# Replacements in an antibody Fv modelled against a Pseudomonas protein

The target was a carboxymuconolactone decarboxylase family protein from an unclassified Pseudomonas.

Target sequence: MSASMDTGREHQNRYPQKFTELNDNVLFGDMWTRTELKPRECSLATVVAMVAMYRLEQLLFDLKRALDNGLCVDELAEVITHLAFYSGWPTAASALNFLSELQACLPIRQE

Starting Fv, with each chain numbered sequentially: VH: EVQLVESGGGLIQPGGSLRLSCVVSGFTVSDYKMSWIRQAPGKGLEWVSVIYVNGDIYYADSVKGRFTISRDSSQNTLYLQMNSLRAEDTAVYYCARELGGLNAWGQGTLVTVSS VL: DIQMTQSPSPLSASVGDRVTITCQASQDIFAFLNWYQQKPGKAPKLLIHDASNLRAGVPSRFSGSGSGTDFTFTISSLQPEDIATYYCQQSLPPPSTFGGGTKVEIK

Predicted structure:
Amino acid sequence: MSASMDTGREHQNRYPQKFTELNDNVLFGDMWTRTELKPRECSLATVVAMVAMYRLEQLLFDLKRALDNGLCVDELAEVITHLAFYSGWPTAASALNFLSELQACLPIRQE
Amino acid sequence: EVQLVESGGGLIQPGGSLRLSCVVSGFTVSDYKMSWIRQAPGKGLEWVSVIYVNGDIYYADSVKGRFTISRDSSQNTLYLQMNSLRAEDTAVYYCARELGGLNAWGQGTLVTVSS
Amino acid sequence: DIQMTQSPSPLSASVGDRVTITCQASQDIFAFLNWYQQKPGKAPKLLIHDASNLRAGVPSRFSGSGSGTDFTFTISSLQPEDIATYYCQQSLPPPSTFGGGTKVEIK
């Protein structure tokens, strides 16, 4: 199997309905739309939490959202490198591998 | 309440220029990735341009060199300056905010390029 | 730029039918794909983000799945109000390209 990250309908359909409701309506529908923190800051906090707790299976989504919300690859690399000294080298190294996958997809900037 | 309102569309001759405005409320325009999307009459959606929160800008090849996206946080407005307009630029132009997909859109403003 | 190939187009179905729309990317986009609904005369509306996450307020009969290059959008039981054109859109890398659209009609 090389759908190594099967986040499709079958994966989502196996969750309890309440869990899916909270994910869709509260996490994405409310928490990410609140204005006390800018989306950039919310993304920074989320990436830090995922890397620090070694929760890397969803990190690619959080890194992509961070790019959309105003963090750049160099800033994310700096955050992850900083975390190596507090949360452990292996989790930071793995996180940098995910960041490299996204960086490989990015086009040359048009400014 | 999140709102996006486009204006500035109209009828223009080929070679002319127009500036579209998208006034946003309920959020600060510079805190979000913002896009222009257009739709020619009876056709599908076509991405036109995007400005990222960090200021990086990208254009579709069909408009590169002729269109310029910009934003002004003090007026909470996204702009699209369209120069050297062509008949194929005729479309409804939408502005949209990115937050987990293009989750908020304006109503669109029609640009018609014809002699 | 990434090419997004969407099929079928158009699609006719009866109320209550299961409707399936597919979207194929020209390269691996992981699960960074969104689905939009556009009714005549209206702006598009985001239904699904990141392949499978329903936007708040979207009926549960809508679902999405897939990763890599092949993605599926499903309406489990078509309703009259679902007459619309549906678009996929890849969201990484920029620029974010759309599929050609699938017009869903009630026969």

All structures and binding outcomes were computed rather than measured.

## Heavy N54Y + light N53R

This mutant was predicted to bind better than the starting Fv and became the current lead. Heavy N54 had only grazed target G70 and C72, whereas the larger tyrosine packed against both, plus L67 and L71. Light R53 replaced marginal contacts with packing on target F28 and R9, despite sharing the latter's charge. Either CDR2 replacement could have supplied the gain.

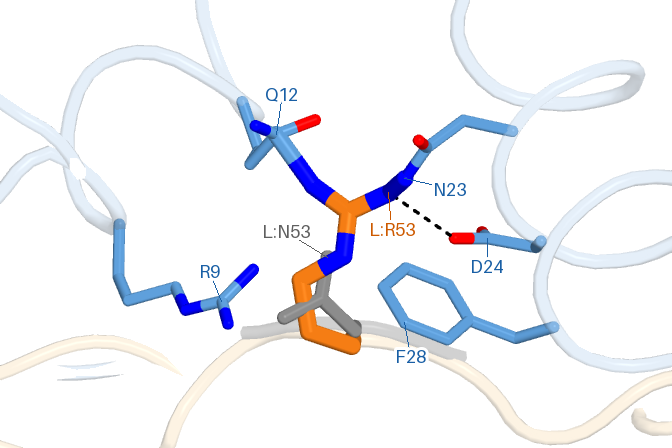
Light N53R near target R9, Q12, N23, D24 and F28, with the old side chain gray, the new one orange and target residues blue. Dashes in these pictures mark polar contacts in a single prediction; some don't hold up in repeat predictions, and the text doesn't count them.

## Heavy K33G

Heavy K33G was predicted to destabilize the complex severely relative to the current lead. The CDR-H1 lysine had formed a salt bridge with target D68, and with glycine no reliable pose emerged. That charge pair probably helped anchor the Fv.

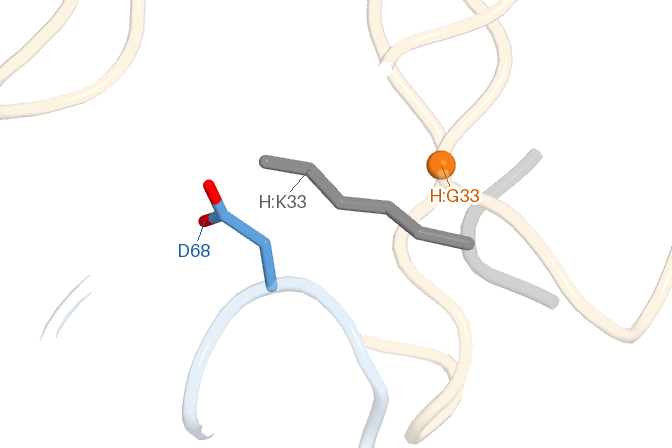
Heavy K33G beside target D68.

## Light D50Q + R53Q

Predicted binding was much weaker with these CDR-L2 replacements. Light Q50 still lay against target F61, but light Q53 made no lasting contact where arginine had met R9 and F28. The Fv shifted, pulling heavy Y54 off target L67 and L71 and light H49 off F28. The damage could not be assigned to either glutamine alone.

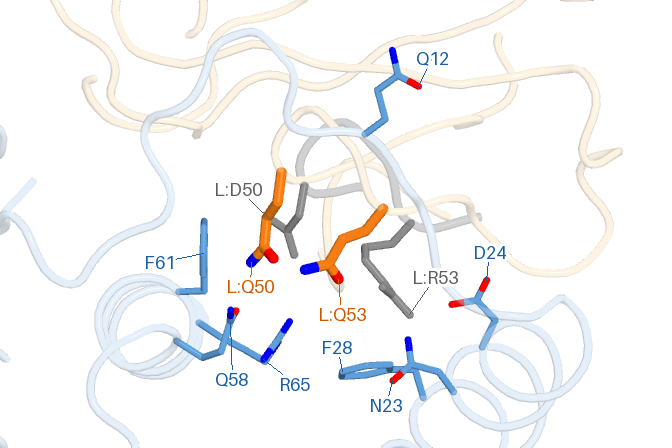
Light D50Q + R53Q near target Q12, N23, D24, F28, Q58, F61 and R65.

## Heavy Y58M + G100Y

This pair was computed to be unfavorable. In CDR-H3, glycine had scarcely reached target R65, while the new tyrosine packed on F28 and hydrogen-bonded to its backbone. In CDR-H2, however, methionine contacted target Q110 instead of P107, and heavy Y54 lost L67. These losses may have outweighed the added contact.

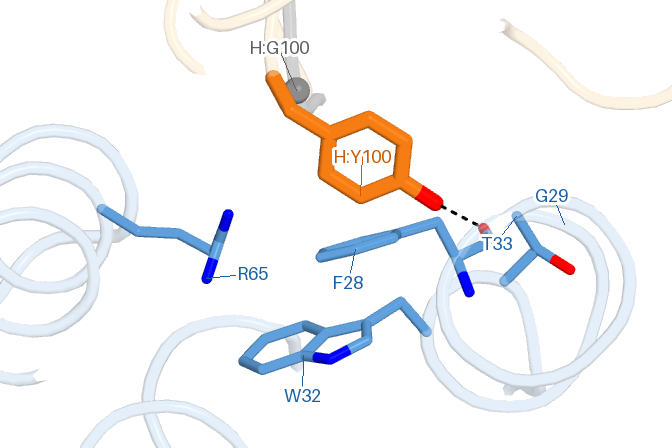
Heavy G100Y near target F28, G29, W32, T33 and R65.

## Light H49R + P94E

Light H49R + P94E was predicted to stabilize the complex, and the mutant became the current lead. Framework R49 kept the histidine's packing on target F28, although it lay near the like-charged R65. In CDR-L3, E94 exchanged proline's contact with target P107 for a backbone-to-backbone hydrogen bond with C105. Removing proline frees an amide hydrogen, so the backbone may have mattered more than the new charge. Heavy Y58 also gained a hydrogen bond to the target P107 backbone. Neither replacement was tested alone.

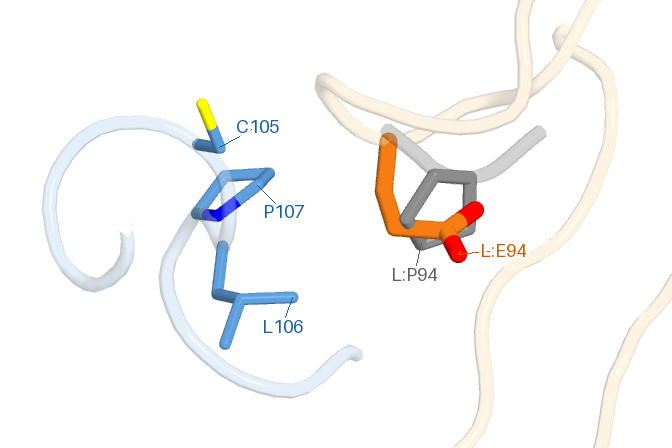
Light P94E beside target C105, L106 and P107.

## Heavy Y54P + G100W

The mutant carrying both replacements was predicted to bind worse. Heavy W100 reached target W32 and R65, but heavy P54 retained only G70 from the tyrosine's patch. Packing also disappeared between heavy D31, Y32 and Y52 and target K38, P39 and L67, respectively. The lost ring was a plausible cause, though the bulky tryptophan may have contributed.

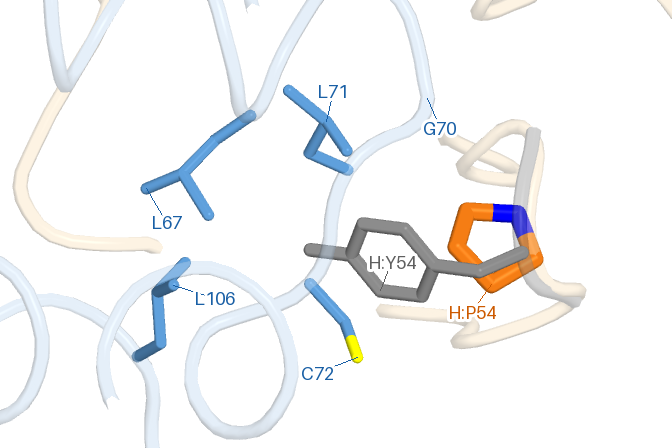
Heavy Y54P near target L67, G70, L71, C72 and L106.

## Heavy L99F + light D50N

Predicted binding was essentially unchanged, and the current lead was kept. Heavy F99 preserved leucine's contact with target P39 and added W32, while light N50 rested on F61 as aspartate had. Unless the effects cancelled, neither the added ring nor the lost charge mattered much.

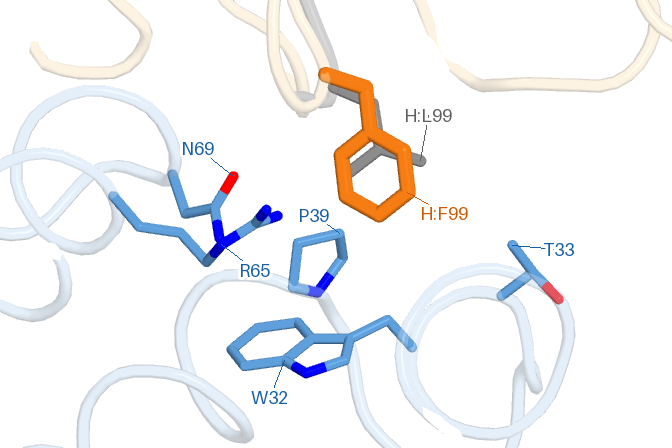
Heavy L99F near target W32, T33, P39, R65 and N69.

## Heavy V53E

Heavy V53E was computed to be roughly neutral and was not retained. Valine had packed on target N69 and G70, whereas glutamate kept G70 and formed a salt bridge with R40. The loss of N69, together with heavy Y54 leaving target L67, may have offset the new charge pair.

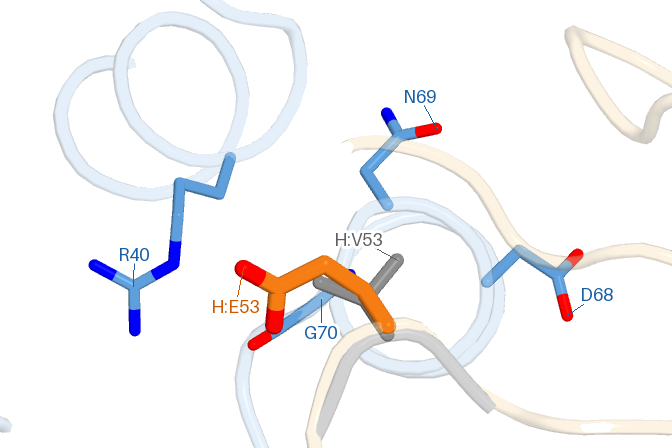
Heavy V53E near target R40, D68, N69 and G70.

## Heavy D31N + light F30M

Together, these CDR1 replacements were predicted to destabilize the complex. Neutral heavy N31 gave up the aspartate's salt bridge to target K38 and only brushed that region. Light M30 kept phenylalanine's contact with target L60 but lost E101. The missing salt bridge seemed the likelier cause, although it was not isolated.

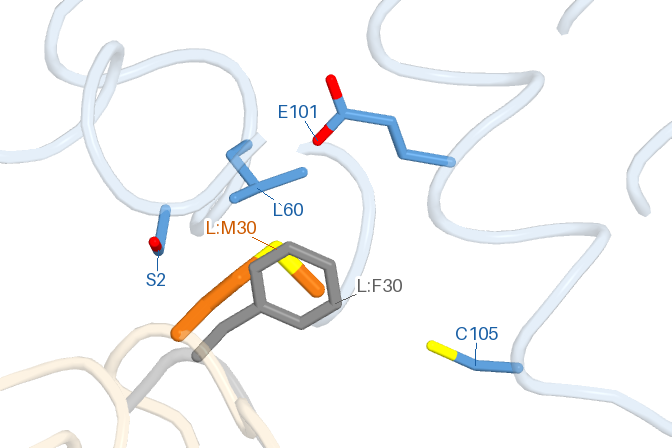
Light F30M near target S2, L60, E101 and C105.

## Heavy Y58Q + light S52G

This combination was computed to be strongly unfavorable. Heavy Q58 still packed on target P107 but lacked the tyrosine's hydrogen bond to its backbone, and heavy Y52 lost target L67. Light S52 had made no persistent contact, and glycine only skimmed target R9 and Q12. These modest changes did not fully explain so large a decline.

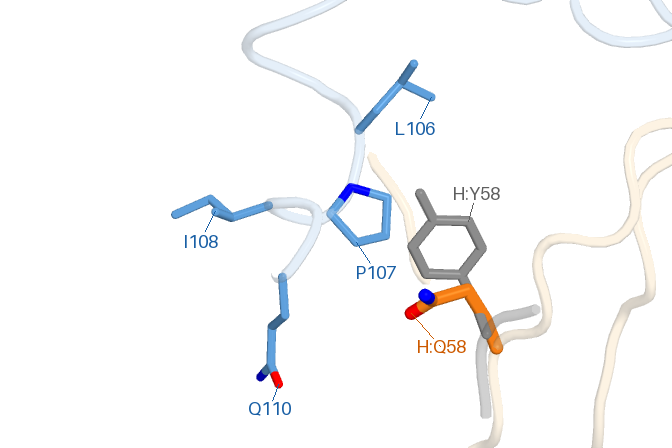
Heavy Y58Q near target L106, P107, I108 and Q110.

## Heavy Y54N + light R49H

Restoring these two starting residues made predicted binding weaker. Heavy N54 again made only faint contact with target G70 and C72, leaving the leucines that tyrosine had covered. Light H49 lost the arginine's packing on target F28, and light F32 lost F61. The result supported the value of heavy Y54 and light R49 as a pair, without separating them.

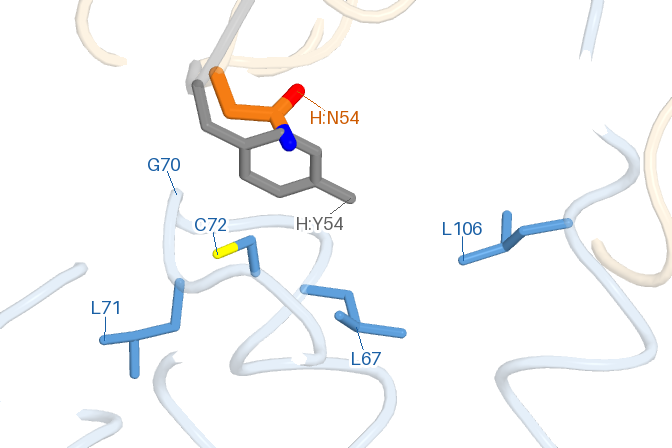
Heavy Y54N near target L67, G70, L71, C72 and L106.

## Light S52Q + P93D

The Fv was predicted to bind far worse with this pair. Light Q52 reached only loosely toward target R9 and H11 to N13, while light D93 contacted P107 instead of the proline's partner, C105. The pose moved, detaching heavy Y52 and Y54 from target L67 and breaking the heavy Y58 hydrogen bond. Proline may have held CDR-L3 in a suitable shape.

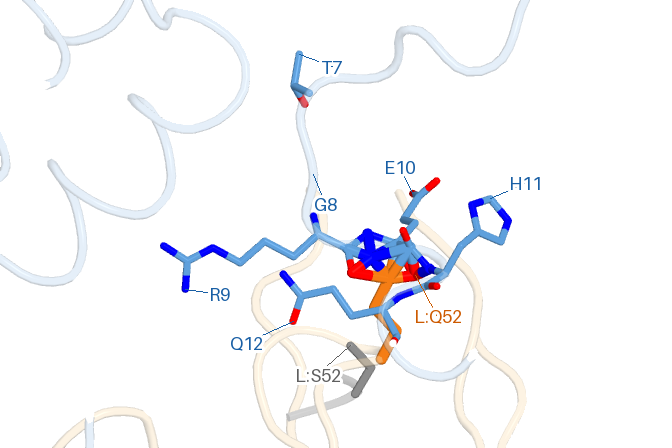
Light S52Q near target residues T7 to Q12.

## Heavy Y59F + light F30H

These replacements left predicted binding about the same and were not carried forward. Heavy Y59 had no stable target contact, and phenylalanine merely grazed E111. Light H30 kept target L60 and lost E101, just as methionine had. This suggested that the E101 contact was dispensable and pointed further toward heavy D31N as the cause of that earlier decline.

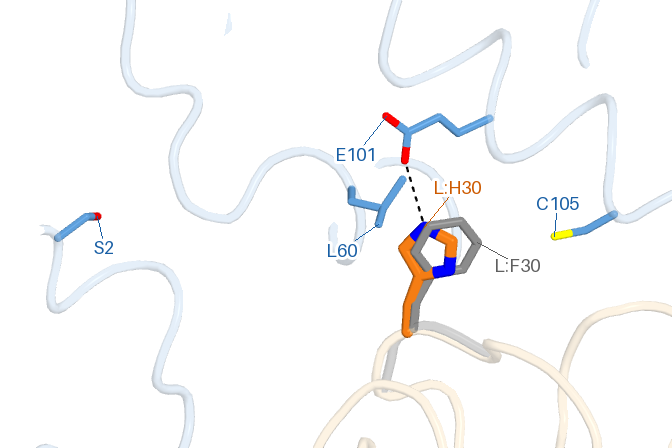
Light F30H near target S2, L60, E101 and C105.

## Heavy Y58R + light S91Y

A large destabilization of the complex was predicted for this mutant. Heavy R58 lost the tyrosine's packing and hydrogen bond at target P107, barely reaching that loop. Light Y91 packed on target K64, which serine had only grazed, but the Fv shifted and lost contacts with target L67 and L102. Crowding by the new ring, or an arginine near target R109, could have been responsible.

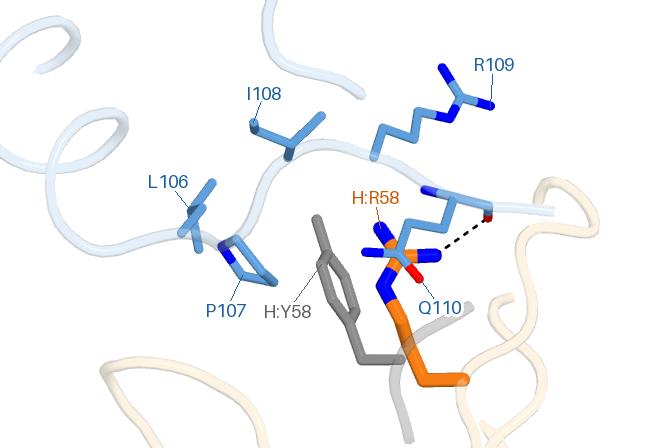
Heavy Y58R near target L106, P107, I108, R109 and Q110.

## Heavy G100L

With heavy G100L, predicted binding was stronger, and the mutant became the current lead. Glycine had offered only a slight contact with target R65, whereas leucine packed on F28 and left the other contacts intact. Added hydrophobic burial was the probable reason. Tyrosine and tryptophan had also added contacts here, but only alongside CDR-H2 replacements, so their own effects remained unknown.

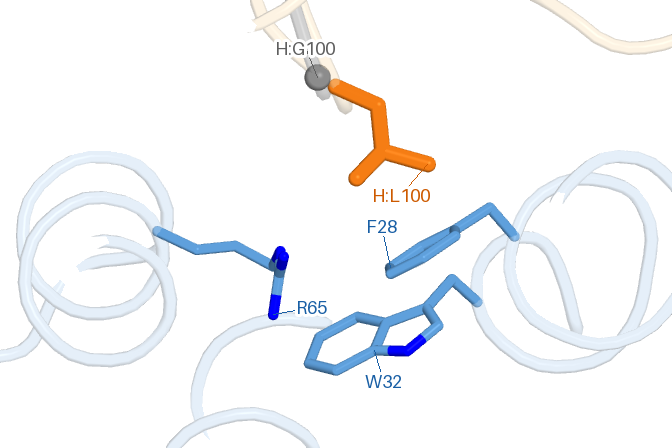
Heavy G100L near target F28, W32 and R65.

## Heavy K33W + light P93I

Heavy K33W + light P93I was computed to be highly unfavorable. Tryptophan touched target D68 but could not reproduce the lysine's salt bridge, and isoleucine contacted L106 and P107 in place of C105. The Fv moved, and the salt bridge between heavy D31 and target K38 also broke. Removing the lysine had been damaging by itself, though the lost proline may have added to the effect.

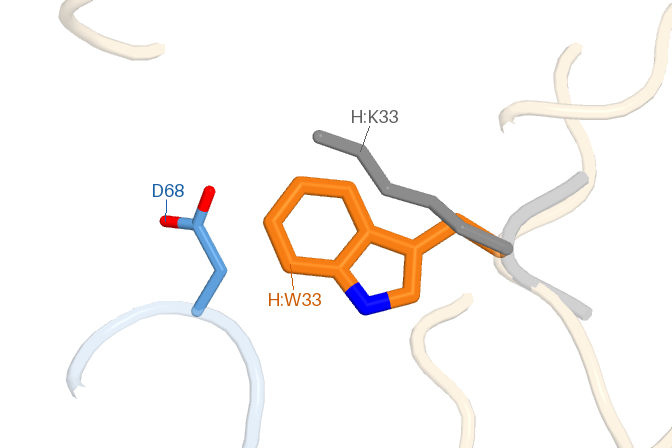
Heavy K33W beside target D68, with the old binder superimposed on the new pose.

## Final design and target preferences

The best design combined heavy N54Y + G100L with light H49R + N53R + P94E. It had a confidently modelled interface and was predicted to bind far better than the starting Fv.

Final sequence: VH: EVQLVESGGGLIQPGGSLRLSCVVSGFTVSDYKMSWIRQAPGKGLEWVSVIYVYGDIYYADSVKGRFTISRDSSQNTLYLQMNSLRAEDTAVYYCARELLGLNAWGQGTLVTVSS VL: DIQMTQSPSPLSASVGDRVTITCQASQDIFAFLNWYQQKPGKAPKLLIRDASRLRAGVPSRFSGSGSGTDFTFTISSLQPEDIATYYCQQSLPEPSTFGGGTKVEIK

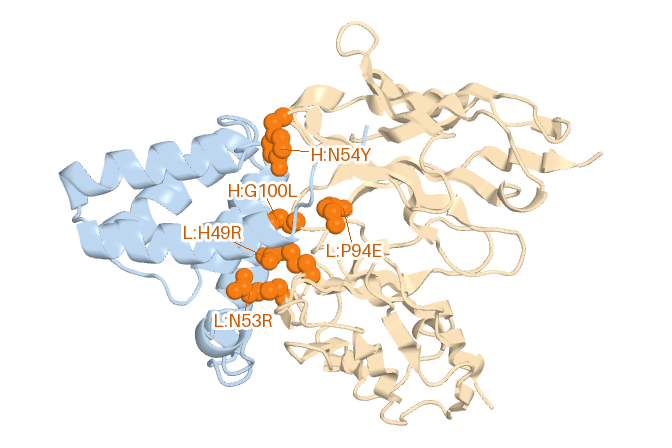
The final complex, with the target pale blue, the binder pale orange and side chains that differ from the start as orange spheres.

The predictions favored a binder with complementary charges: above all lysine at heavy 33 for target D68, and probably aspartate at heavy 31 for K38. Hydrophobic packing surrounded these anchors. Leucine at heavy 100, the only gain isolated by a single replacement, covered target F28 alongside light R49, while light F32 lay against L60, F61, K64 and L102.

Paired replacements suggested that large aromatics suited CDR-H2, with heavy Y54 on the target patch from L67 to C72 and heavy Y58 packing and hydrogen-bonding at P107. Near target C105, the favored arrangement was proline at light 93 followed by a residue whose backbone could hydrogen-bond. Heavy 53, 59 and 99 and light 30 appeared more tolerant.

The predictions argued against removing heavy K33 and, less directly, against replacing heavy Y54, heavy Y58 or light P93, placing a bulky ring at light 91, or putting glutamine at both light 50 and 53. New contacts brought no predicted gain when established ones were lost or the Fv was displaced.